The surface covered here runs along one flank of the tail completion protein gp17 from Bacillaceae, where greasy and aromatic side chains lie between a basic strand and a strongly acidic loop. The binder is a minibinder of 75 residues that lays two helices across it. The structures and binding effects described are plausible, but all are computed and none has been measured.

Target sequence: MSDIGTEELQIAIYNQLKAQGLNVYSTVLPKEYSFPMVKMEEEYLTDQSTKNKIHWEIYHVLHIFSLSKSKEEINEYNQKVIQALREPFELMNGFYVSKSRLDYLQTLREEDAFHGVLRFTFTISKG
Starting binder sequence: SEEKRRRREAVYDAYGPELEALARLFRPLKRALREALRDADPESAERIRRFIIALDDYYSQLDRRMLRELVAVEQ

Here is the predicted structure of the unmutated complex.
Amino acid sequence: MSDIGTEELQIAIYNQLKAQGLNVYSTVLPKEYSFPMVKMEEEYLTDQSTKNKIHWEIYHVLHIFSLSKSKEEINEYNQKVIQALREPFELMNGFYVSKSRLDYLQTLREEDAFHGVLRFTFTISKG
Amino acid sequence: SEEKRRRREAVYDAYGPELEALARLFRPLKRALREALRDADPESAERIRRFIIALDDYYSQLDRRMLRELVAVEQ
């Protein structure tokens, strides 16, 4: 359990994406993976907090991969990820996301796939 | 097909164990480094942040290489 809610945030993001019906992976891919997918980065990010309150910003990068020849599939996946994460949500252990902001979205055509990169900044609070 | 399954398994075997080992090592290390940030002077804090970024970049690059290879298998 992290003392700033990073692990709780990772679990909650995973659960929010799964609740939207998305195909999401948060660690090393299992042997039975499939596309399209959302792959969460394994990353703890520097935050800013005050000594009087526990409010800090954590950002996460999410990667989306689509093997479709058109952008329709990755655009749909991008929008579903945004929809899943744009509203505040509760975390375990008394933490919660009080604010979610999409910092940037980029869709790239790589050699064999479309690759979406989304970065969110989450404001984490503890009750 | 059987050939695609074999190729997928080879990619998994080449990268999976290393990624799991790195995750098990890097998570507690990064947690300790983030805790150290609370008492660090500005110069030390910048060094700690750069080190955390380097750990994340190393893991992310390997992870994306595995994904790129899996994508190639599926085409």
């Amino acid at each position: 359990m992290s003392d700033i809610g990073t692990e709780e945030l990772q679990i909650a993001i995973y659960n929010q994406l799964k609740a939207q019906g998305l195909n999401v992976y948060s660690t090393v891919l299992p042997k039975e993976y499939s596309f399209p997918m959302v792959k969460m980065e394994e990353e703890y990010l520097t935050d800013q907090s005050t000594k009087n309150k526990i409010h800090w910003e954590i950002y996460h990068v999410l990667h989306i991969f689509s093997l479709s020849k058109s952008k329709e599939e990755i655009n749909e996946y991008n929008q579903k990820v945004i929809q899943a994460l744009r509203e505040p949500f509760e975390l375990m252990n008394g933490f919660y996301v009080s604010k979610s902001r999409l910092d940037y979205l980029q869709t790239l055509r790589e050699e064999d796939a479309f690759h979406g990169v989304l970065r969110f900044t989450f404001t984490i609070s503890k009750g | 097909s059987e050939e695609k399954r074999r190729r997928r398994e080879a990619v998994y075997d080449a990268y999976g164990p290393e990624l799991e080992a790195l995750a098990r090592l890097f998570r507690p290390l990064k947690r300790a480094l983030r805790e150290a940030l609370r008492d660090a002077d500005p110069e030390s804090a910048e060094r700690i942040r750069r080190f955390i970024i380097a750990l994340d970049d190393y893991y992310s690059q390997l992870d994306r290489r595995m994904l790129r290879e899996l994508v190639a298998v599926e085409q």

On the target, Val28, Leu29, Pro30, Tyr33, Phe35 and Phe65 form the greasy part, Lys31 and Lys39 add positive charge, and Glu41, Glu42 and Glu43 make the acidic loop. In the binder, helix 1 holds the contact residues from Arg8 to Arg38 and helix 2 those from Ala45 to Glu74. The starting design is the first baseline.

The first candidate carries Arg34Val + Leu37Gln, both on helix 1. In the baseline, Arg34 lies against target Leu45, while Leu37 has no steady partner. The Arg34Val + Leu37Gln variant's predicted grip on the target is no tighter or looser than before, and the baseline stands. Val34 now rests on target Ile4, and Gln37 only grazes Leu45 and Ser49. One modest greasy contact probably stands in for another.

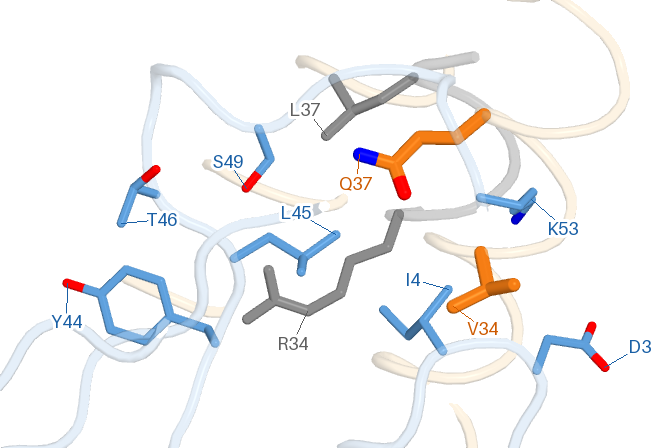
Arg34Val and Leu37Gln (old side chains gray, new ones orange) near target residues Asp3, Ile4, Tyr44, Leu45, Thr46, Ser49 and Lys53 (blue). Here and below, any dashes link polar atoms that lie close in one sampled model; the text follows the consensus of the predictions, so the two can differ.

The next candidate combines Tyr12Phe on helix 1 with Ile53Asn on helix 2. Tyr12 sits on target Pro30 and Lys31; Ile53 touches nothing steadily. So, the Tyr12Phe + Ile53Asn variant versus the baseline: it is predicted to bind much tighter, and it becomes the new baseline. Phe12 reaches Leu29 and Tyr33 as well, and the Asn53 side chain packs against Tyr44 and hydrogen-bonds to the backbone of Leu45. A polar side chain that finds a backbone partner is a likely gain, though the two edits are not separated.

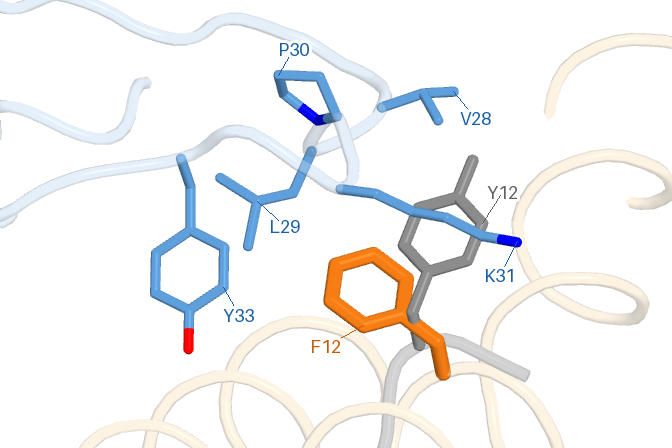
Tyr12Phe beside target residues Val28, Leu29, Pro30, Lys31 and Tyr33.

Arg8Ile + Asp57Asn + Leu70Phe follows. Arg8 and Leu70 both pack on target Tyr33, and Asp57 hydrogen-bonds to Tyr44. With these three edits in place, the target is predicted to be engaged far worse than by the baseline, which is kept. The model settles on no reliable placement for the complex, so there are no new contacts to read, and the cause cannot be assigned to any one edit.

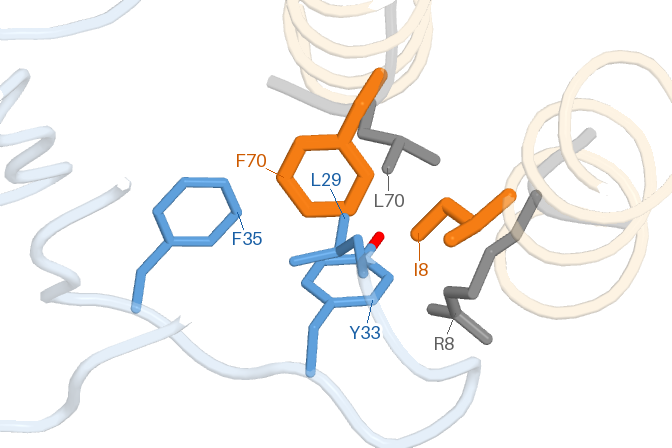
Leu70Phe and Arg8Ile, laid onto the earlier design's pose, with target residues Leu29, Tyr33 and Phe35.

Another candidate changes Arg8Leu + Asp56Asn + Leu67Asp. Arg8 again covers Tyr33; Asp56 packs on Glu42 and Tyr44 despite sharing Glu42's charge; Leu67 lies on Met37 and Lys39. Bearing these substitutions, the binder is predicted to bind the target much less strongly, and the baseline is unchanged. Again the model finds no trustworthy pose. A charged aspartate in place of a greasy leucine at position 67 is a plausible contributor, but not an isolated one.

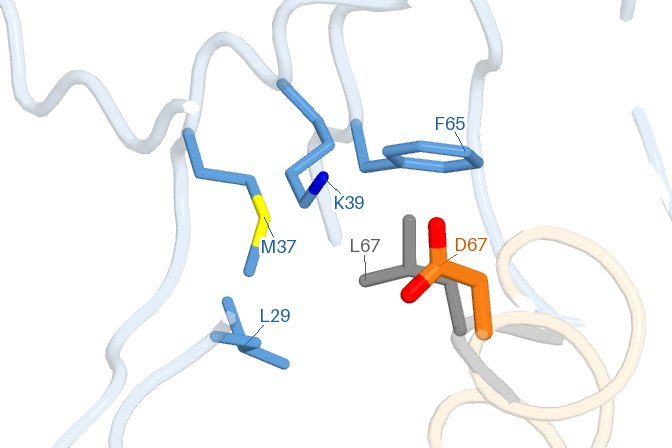
Leu67Asp, laid onto the earlier design's pose, with target residues Leu29, Met37, Lys39 and Phe65.

Phe12Ile + Glu74Asp comes next. Phe12 spans Leu29, Pro30, Lys31 and Tyr33, while Glu74, near the end of helix 2, hydrogen-bonds to Tyr33 and packs on Tyr33, Phe35 and Leu67. Carrying Phe12Ile + Glu74Asp, the binder is expected to bind far worse than the baseline, which stays. Ile12 keeps only Lys31 and Tyr33, and Asp74 retains its hydrogen bond but packs on Phe35 alone. Both new side chains are smaller, which probably explains the thinner packing.

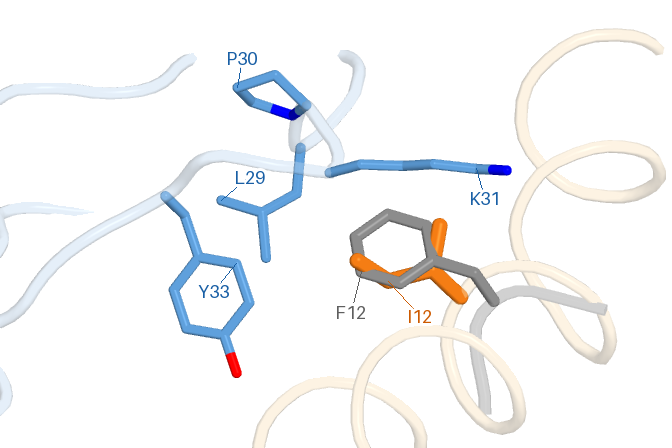
Phe12Ile with target residues Leu29, Pro30, Lys31 and Tyr33.

The candidate Phe12Thr + Arg31Gln + Tyr59Phe touches the same aromatic position, a salt bridge from Arg31 to target Glu7, and Tyr59, which packs on Thr27 and Glu42 and hydrogen-bonds to the backbone of Thr27. This variant's predicted grip is looser than before, and the baseline holds. Thr12 merely brushes Tyr33, Gln31 grazes Ser2, and Phe59 keeps its packing without the hydrogen bond. Lost greasy area at position 12 and lost charge at position 31 are both likely costs.

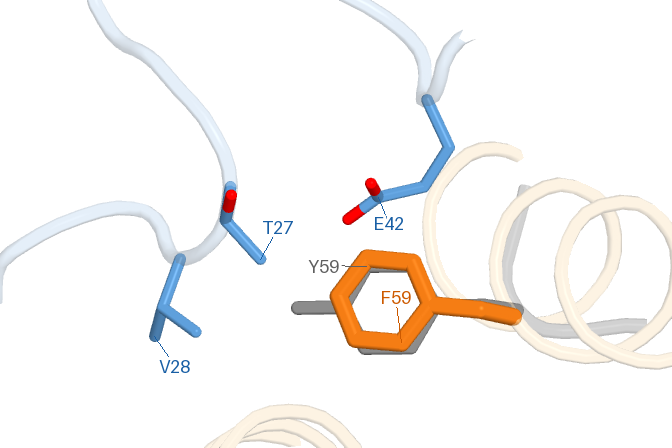
Tyr59Phe with target residues Thr27, Val28 and Glu42.

In Asn53Leu + Asp57Tyr + Gln75Arg, the old residues all make hydrogen bonds: Asn53 to the backbone of Leu45, Asp57 to Tyr44, and Gln75, at the chain's end, to the backbone of Asp112. So, this variant versus the baseline: it is predicted to bind far weaker and is not carried forward. Leu53 still packs on Tyr44, Tyr57 finds no steady contact, and Arg75 bonds to the backbone of Leu67 instead. Leucine's side chain cannot hydrogen-bond, a probable part of the loss.

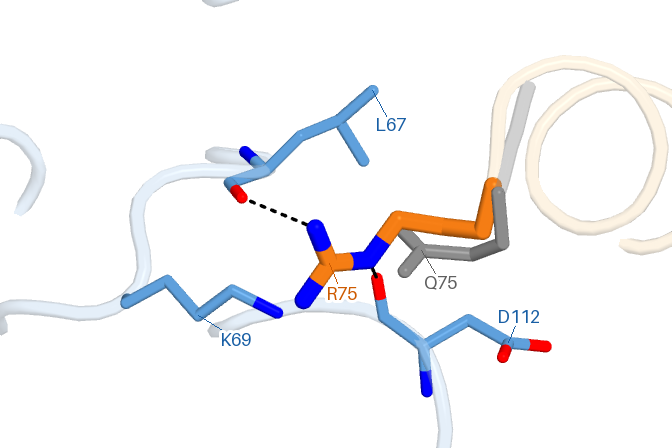
Gln75Arg with target residues Leu67, Lys69 and Asp112.

Arg27Asn + Tyr59Gln + Leu67Trp alters a residue that just grazes Glu7, the Tyr59 contacts with Thr27 and Glu42, and the Leu67 packing on Met37 and Lys39. With these edits in place, the target is predicted to be engaged far worse than by the baseline, which remains. Asn27 touches nothing, Gln59 only skims Glu42, and Trp67 shifts onto Leu29, Lys39 and Phe65. Tryptophan gains contacts here, so the loss may lie more in the weakened position 59.

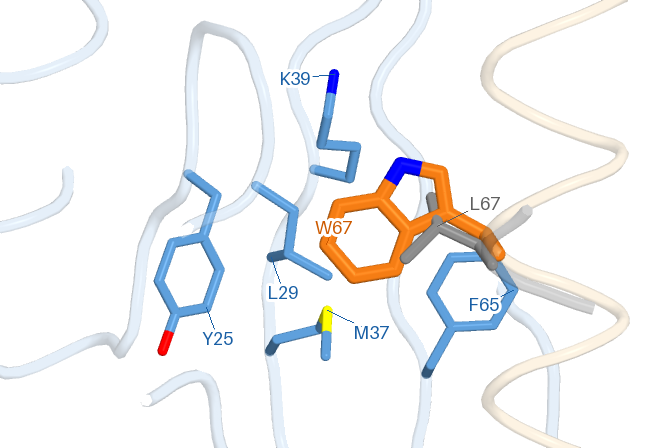
Leu67Trp with target residues Tyr25, Leu29, Met37, Lys39 and Phe65.

The candidate Phe12Tyr + Glu20Asp + Arg34Ala restores the original tyrosine, shortens a residue that grazes Val28, and trims Arg34, which by now packs on Ile4 and Thr6, hydrogen-bonds to Thr6 and forms a salt bridge with Glu43. Bearing these edits, the binder is predicted to bind much less strongly, and the baseline stays. Tyr12 keeps every contact of Phe12 and adds hydrogen bonds to the backbone of Leu29, Pro30 and Lys31, whereas Ala34 keeps only Ile4. The loss of Arg34's charge is the likelier culprit.

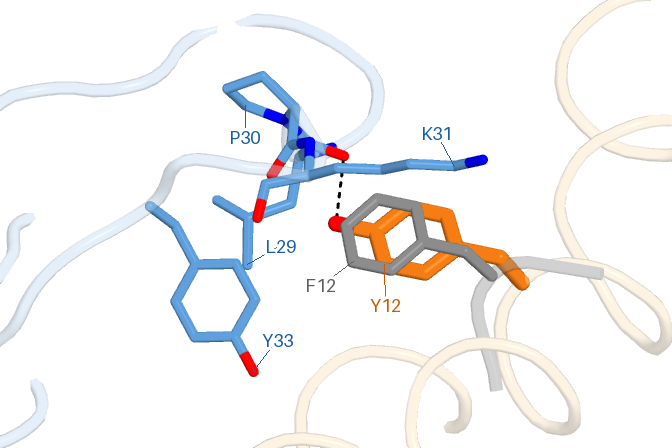
Phe12Tyr with target residues Leu29, Pro30, Lys31 and Tyr33.

Glu35Asp + Asp56Ser + Val71Ile is tried next. Glu35 lies close to target Asp3, Asp56 beside the like-charged Glu42, and Val71 on Phe35 and Asp112. Carrying these edits, the binder is predicted to bind better than the baseline and replaces it. Ser56 hydrogen-bonds to the backbone of Glu43 and still packs on Tyr44, Ile71 also reaches Phe65, and Asp35 only brushes Met1. Relief of charge repulsion at position 56 and a larger greasy side chain at 71 may both help; neither is isolated.

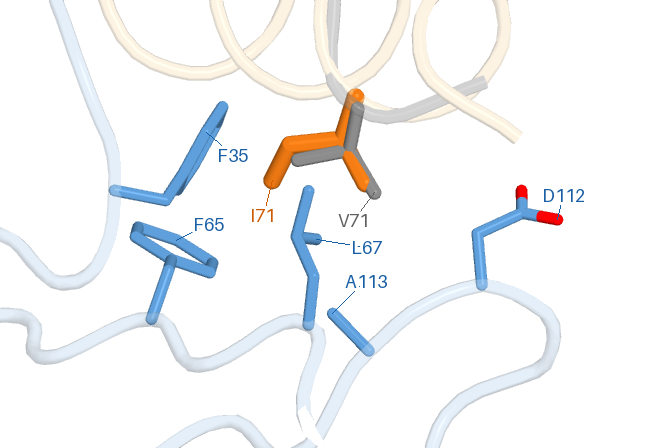
Val71Ile with target residues Phe35, Phe65, Leu67, Asp112 and Ala113.

Phe12Ile + Glu74Asp returns, now joined by Arg34Tyr. Phe12 packs on Pro30, Lys31 and Tyr33, Arg34 holds Thr6 and Glu43, and Glu74 bonds to Tyr33. This variant's predicted grip is no tighter or looser than before, so the baseline is kept. Ile12 loses Pro30, but Tyr34 packs on Ile4, Thr6, Glu43 and Leu45 and hydrogen-bonds to Glu43. That broad contact may offset the smaller side chain at position 12.

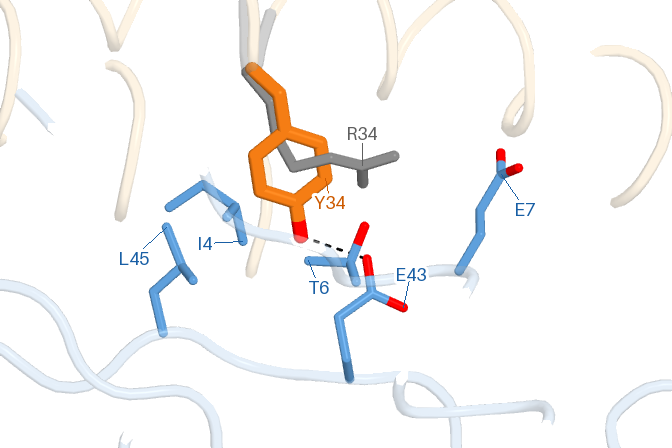
Arg34Tyr with target residues Ile4, Thr6, Glu7, Glu43 and Leu45.

Ser56Ala + Leu70Val + Ala72Ser affects the hydrogen bond from Ser56 to the backbone of Glu43, the Leu70 packing on Tyr33, and an alanine that barely meets Asp112. So, this variant versus the baseline: they are predicted to bind the same, and the baseline stands. Ala56 keeps Tyr44 but not the hydrogen bond, Val70 touches Leu29, Tyr33 and Phe35, and Ser72 changes nothing visible. The gain in greasy contact perhaps balances the lost bond.

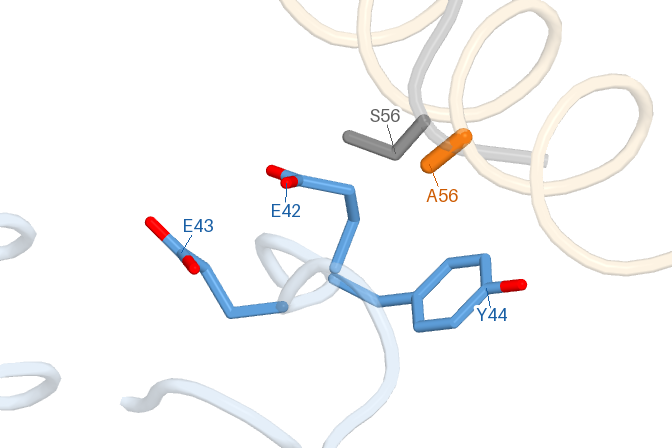
Ser56Ala with target residues Glu42, Glu43 and Tyr44.

With Leu37Glu + Glu46Ala + Asp63Glu, the old residues are Leu37 on Trp56, Glu46 lightly against Asp47 and Thr50, and Asp63 in a salt bridge with Lys39. The target is predicted to be engaged worse than by the baseline, which remains. Glu37 and Ala46 have no steady contact, while Glu63 keeps the salt bridge. A charged side chain is a poor substitute for leucine beside Trp56, a likely but unisolated cause.

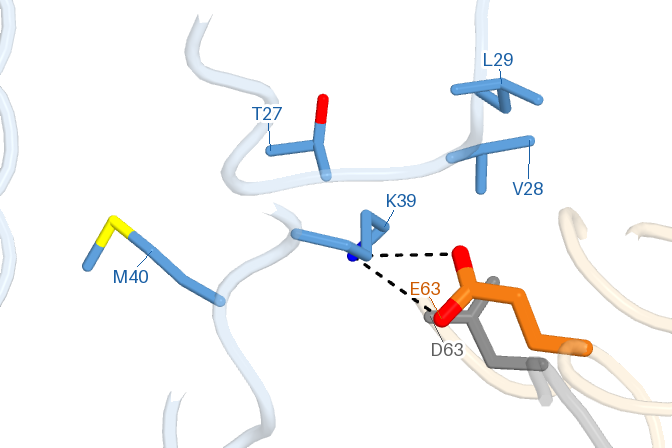
Asp63Glu with target residues Thr27, Val28, Leu29, Lys39 and Met40.

Phe12Leu + Leu19Phe + Asn53Ser alters the Phe12 patch, the Leu19 contact with Val28, and Asn53's hold on Tyr44 and the Leu45 backbone. Bearing these edits, the binder is predicted to bind much less strongly, and the baseline is retained. Leu12 packs on Leu29, Lys31 and Tyr33, Phe19 moves to Thr27, and Ser53 only grazes Tyr59 of the target. Serine is probably too short to replace asparagine here.

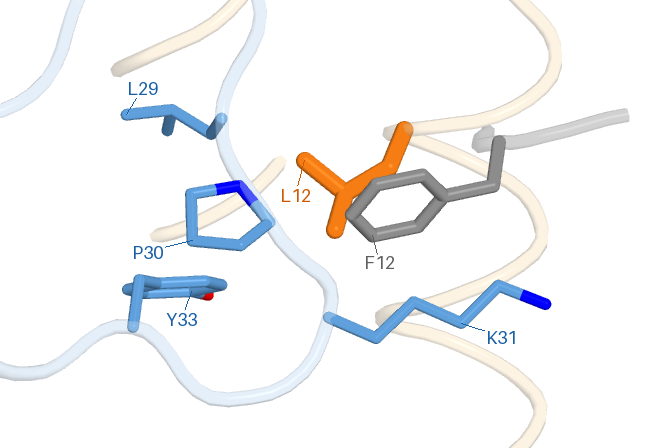
Phe12Leu with target residues Leu29, Pro30, Lys31 and Tyr33.

In Leu19Asn + Leu70Lys + Ile71Ala, three greasy residues change: Leu19 on Val28, Leu70 on Tyr33, and Ile71 on Phe35, Phe65 and Asp112. Carrying them, the binder is predicted to bind far worse than the baseline, which is kept. Asn19 loses its contact, Lys70 lies on Leu29 and Tyr33, and Ala71 retains only Phe35. Less greasy surface is the probable reason.

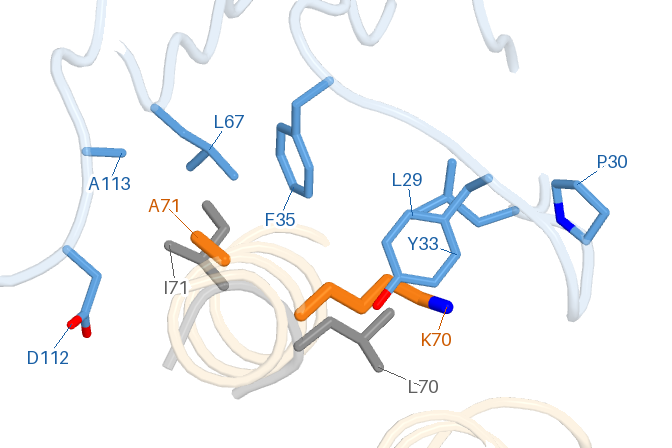
Ile71Ala and Leu70Lys with target residues Leu29, Pro30, Tyr33, Phe35, Leu67, Asp112 and Ala113.

Phe12Lys + Arg27Ser + Ala72Lys replaces the aromatic on Pro30, Lys31 and Tyr33, an arginine grazing Glu7 and Gln10, and the alanine near Asp112. This variant's predicted grip is looser than before, and the baseline stays. Lys12 hydrogen-bonds to the backbone of Leu29 and Pro30 but no longer packs, Ser27 is idle, and Lys72 still only brushes Asp112. Placing a positive charge near target Lys31 is likely unfavorable.

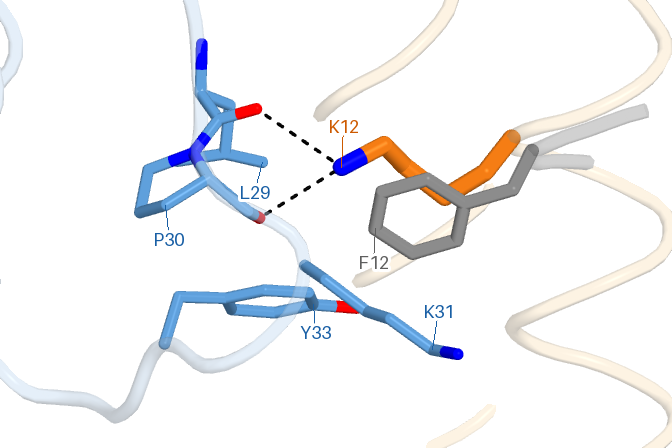
Phe12Lys with target residues Leu29, Pro30, Lys31 and Tyr33.

Arg49Met + Asn53Phe + Ile71Val involves Arg49, which packs on Leu45, Thr46, Asp47 and Thr50, together with Asn53 and Ile71 in their familiar places. So, this variant versus the baseline: it is predicted to bind far weaker, and it is set aside. Met49 keeps Thr46 and Asp47, Phe53 keeps Tyr44 without the hydrogen bond, and Val71 still packs broadly, on Phe35, Leu67, Asp112 and Ala113. The missing bond at position 53 is a likelier cause than the change at 71.

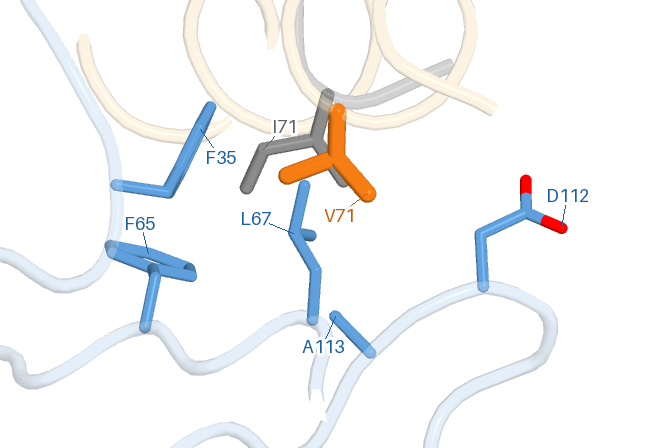
Ile71Val with target residues Phe35, Phe65, Leu67, Asp112 and Ala113.

Asn53Asp + Gln75Met alters two residues whose side chains hydrogen-bond to target backbone, at Leu45 and Asp112 respectively. With both edits in place, the target is predicted to be engaged worse than by the baseline, which holds. Asp53 still packs on Tyr44 and Met75 on Leu67 and Asp112, but both hydrogen bonds are gone, a plausible shared cause.

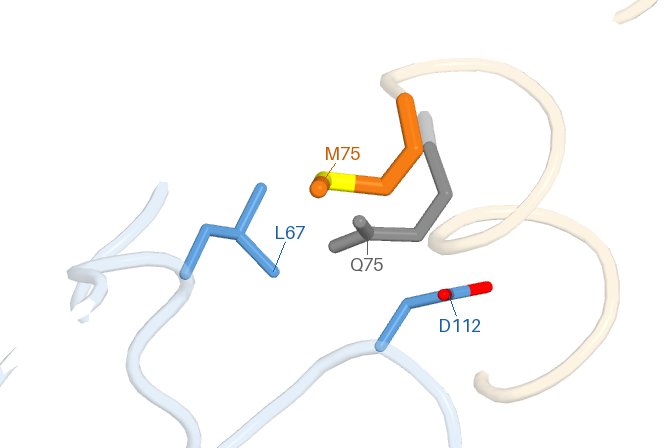
Gln75Met with target residues Leu67 and Asp112.

Asp57Ala + Tyr59Phe + Leu67Ile changes three neighbors on helix 2: Asp57 barely meets Tyr44, Tyr59 packs on Glu42, and Leu67 on Met37, Lys39 and Phe65. Bearing these edits, the binder is predicted to bind more strongly, and it becomes the baseline. Ala57 still only grazes Tyr44, Phe59 adds Val28, and Ile67 keeps Lys39 and Phe65 but gives up Met37. The greasy contact with Val28 may help, but the contacts change too little to explain the gain firmly.

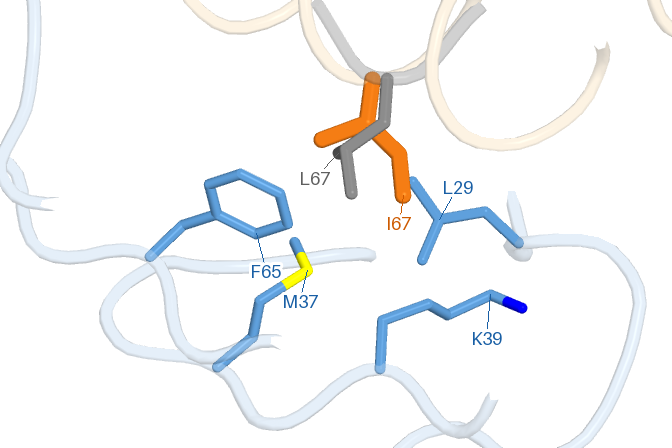
Leu67Ile with target residues Leu29, Met37, Lys39 and Phe65.

This last baseline is the overall best, predicted to bind far more strongly than the starting design. It differs from the start at positions 12, 35, 53, 56, 57, 59, 67 and 71.

Final binder sequence: SEEKRRRREAVFDAYGPELEALARLFRPLKRALRDALRDADPESAERIRRFINALSAYFSQLDRRMIRELIAVEQ

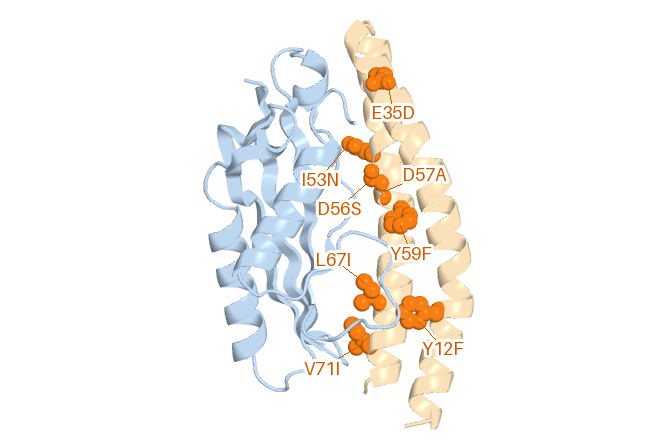
The whole final complex, with the target pale blue, the binder pale orange and the side chains that differ from the start shown as orange spheres.

What this target wants, as far as the predictions go, is a greasy core framed by well-placed polar contacts. At position 12 they favor phenylalanine over the patch from Pro30 to Tyr33; threonine, lysine and leucine all appear in weaker variants, though isoleucine is tolerated once, alongside Tyr34. Positions 67 and 71 favor isoleucine against Phe35 and Phe65, and the variants with aspartate at 67 or alanine at 71 fare much worse. Position 70 accepts valine as well as leucine.

Position 53 favors asparagine, which reaches the Leu45 backbone; leucine, serine, phenylalanine and aspartate each come with a predicted loss. Near the acidic loop, small uncharged residues suit position 56, and Arg34 can give way to a tyrosine that still bonds to Glu43, but the variant with alanine there does poorly. Asp63 pairs with Lys39, Arg31 with Glu7, and Gln75 is best left in place. The predictions advise against charge within the greasy core and against giving up side chains that bond to the target's backbone. Since nearly every edit arrives in company, these are preferences of position and chemistry, not proven single effects.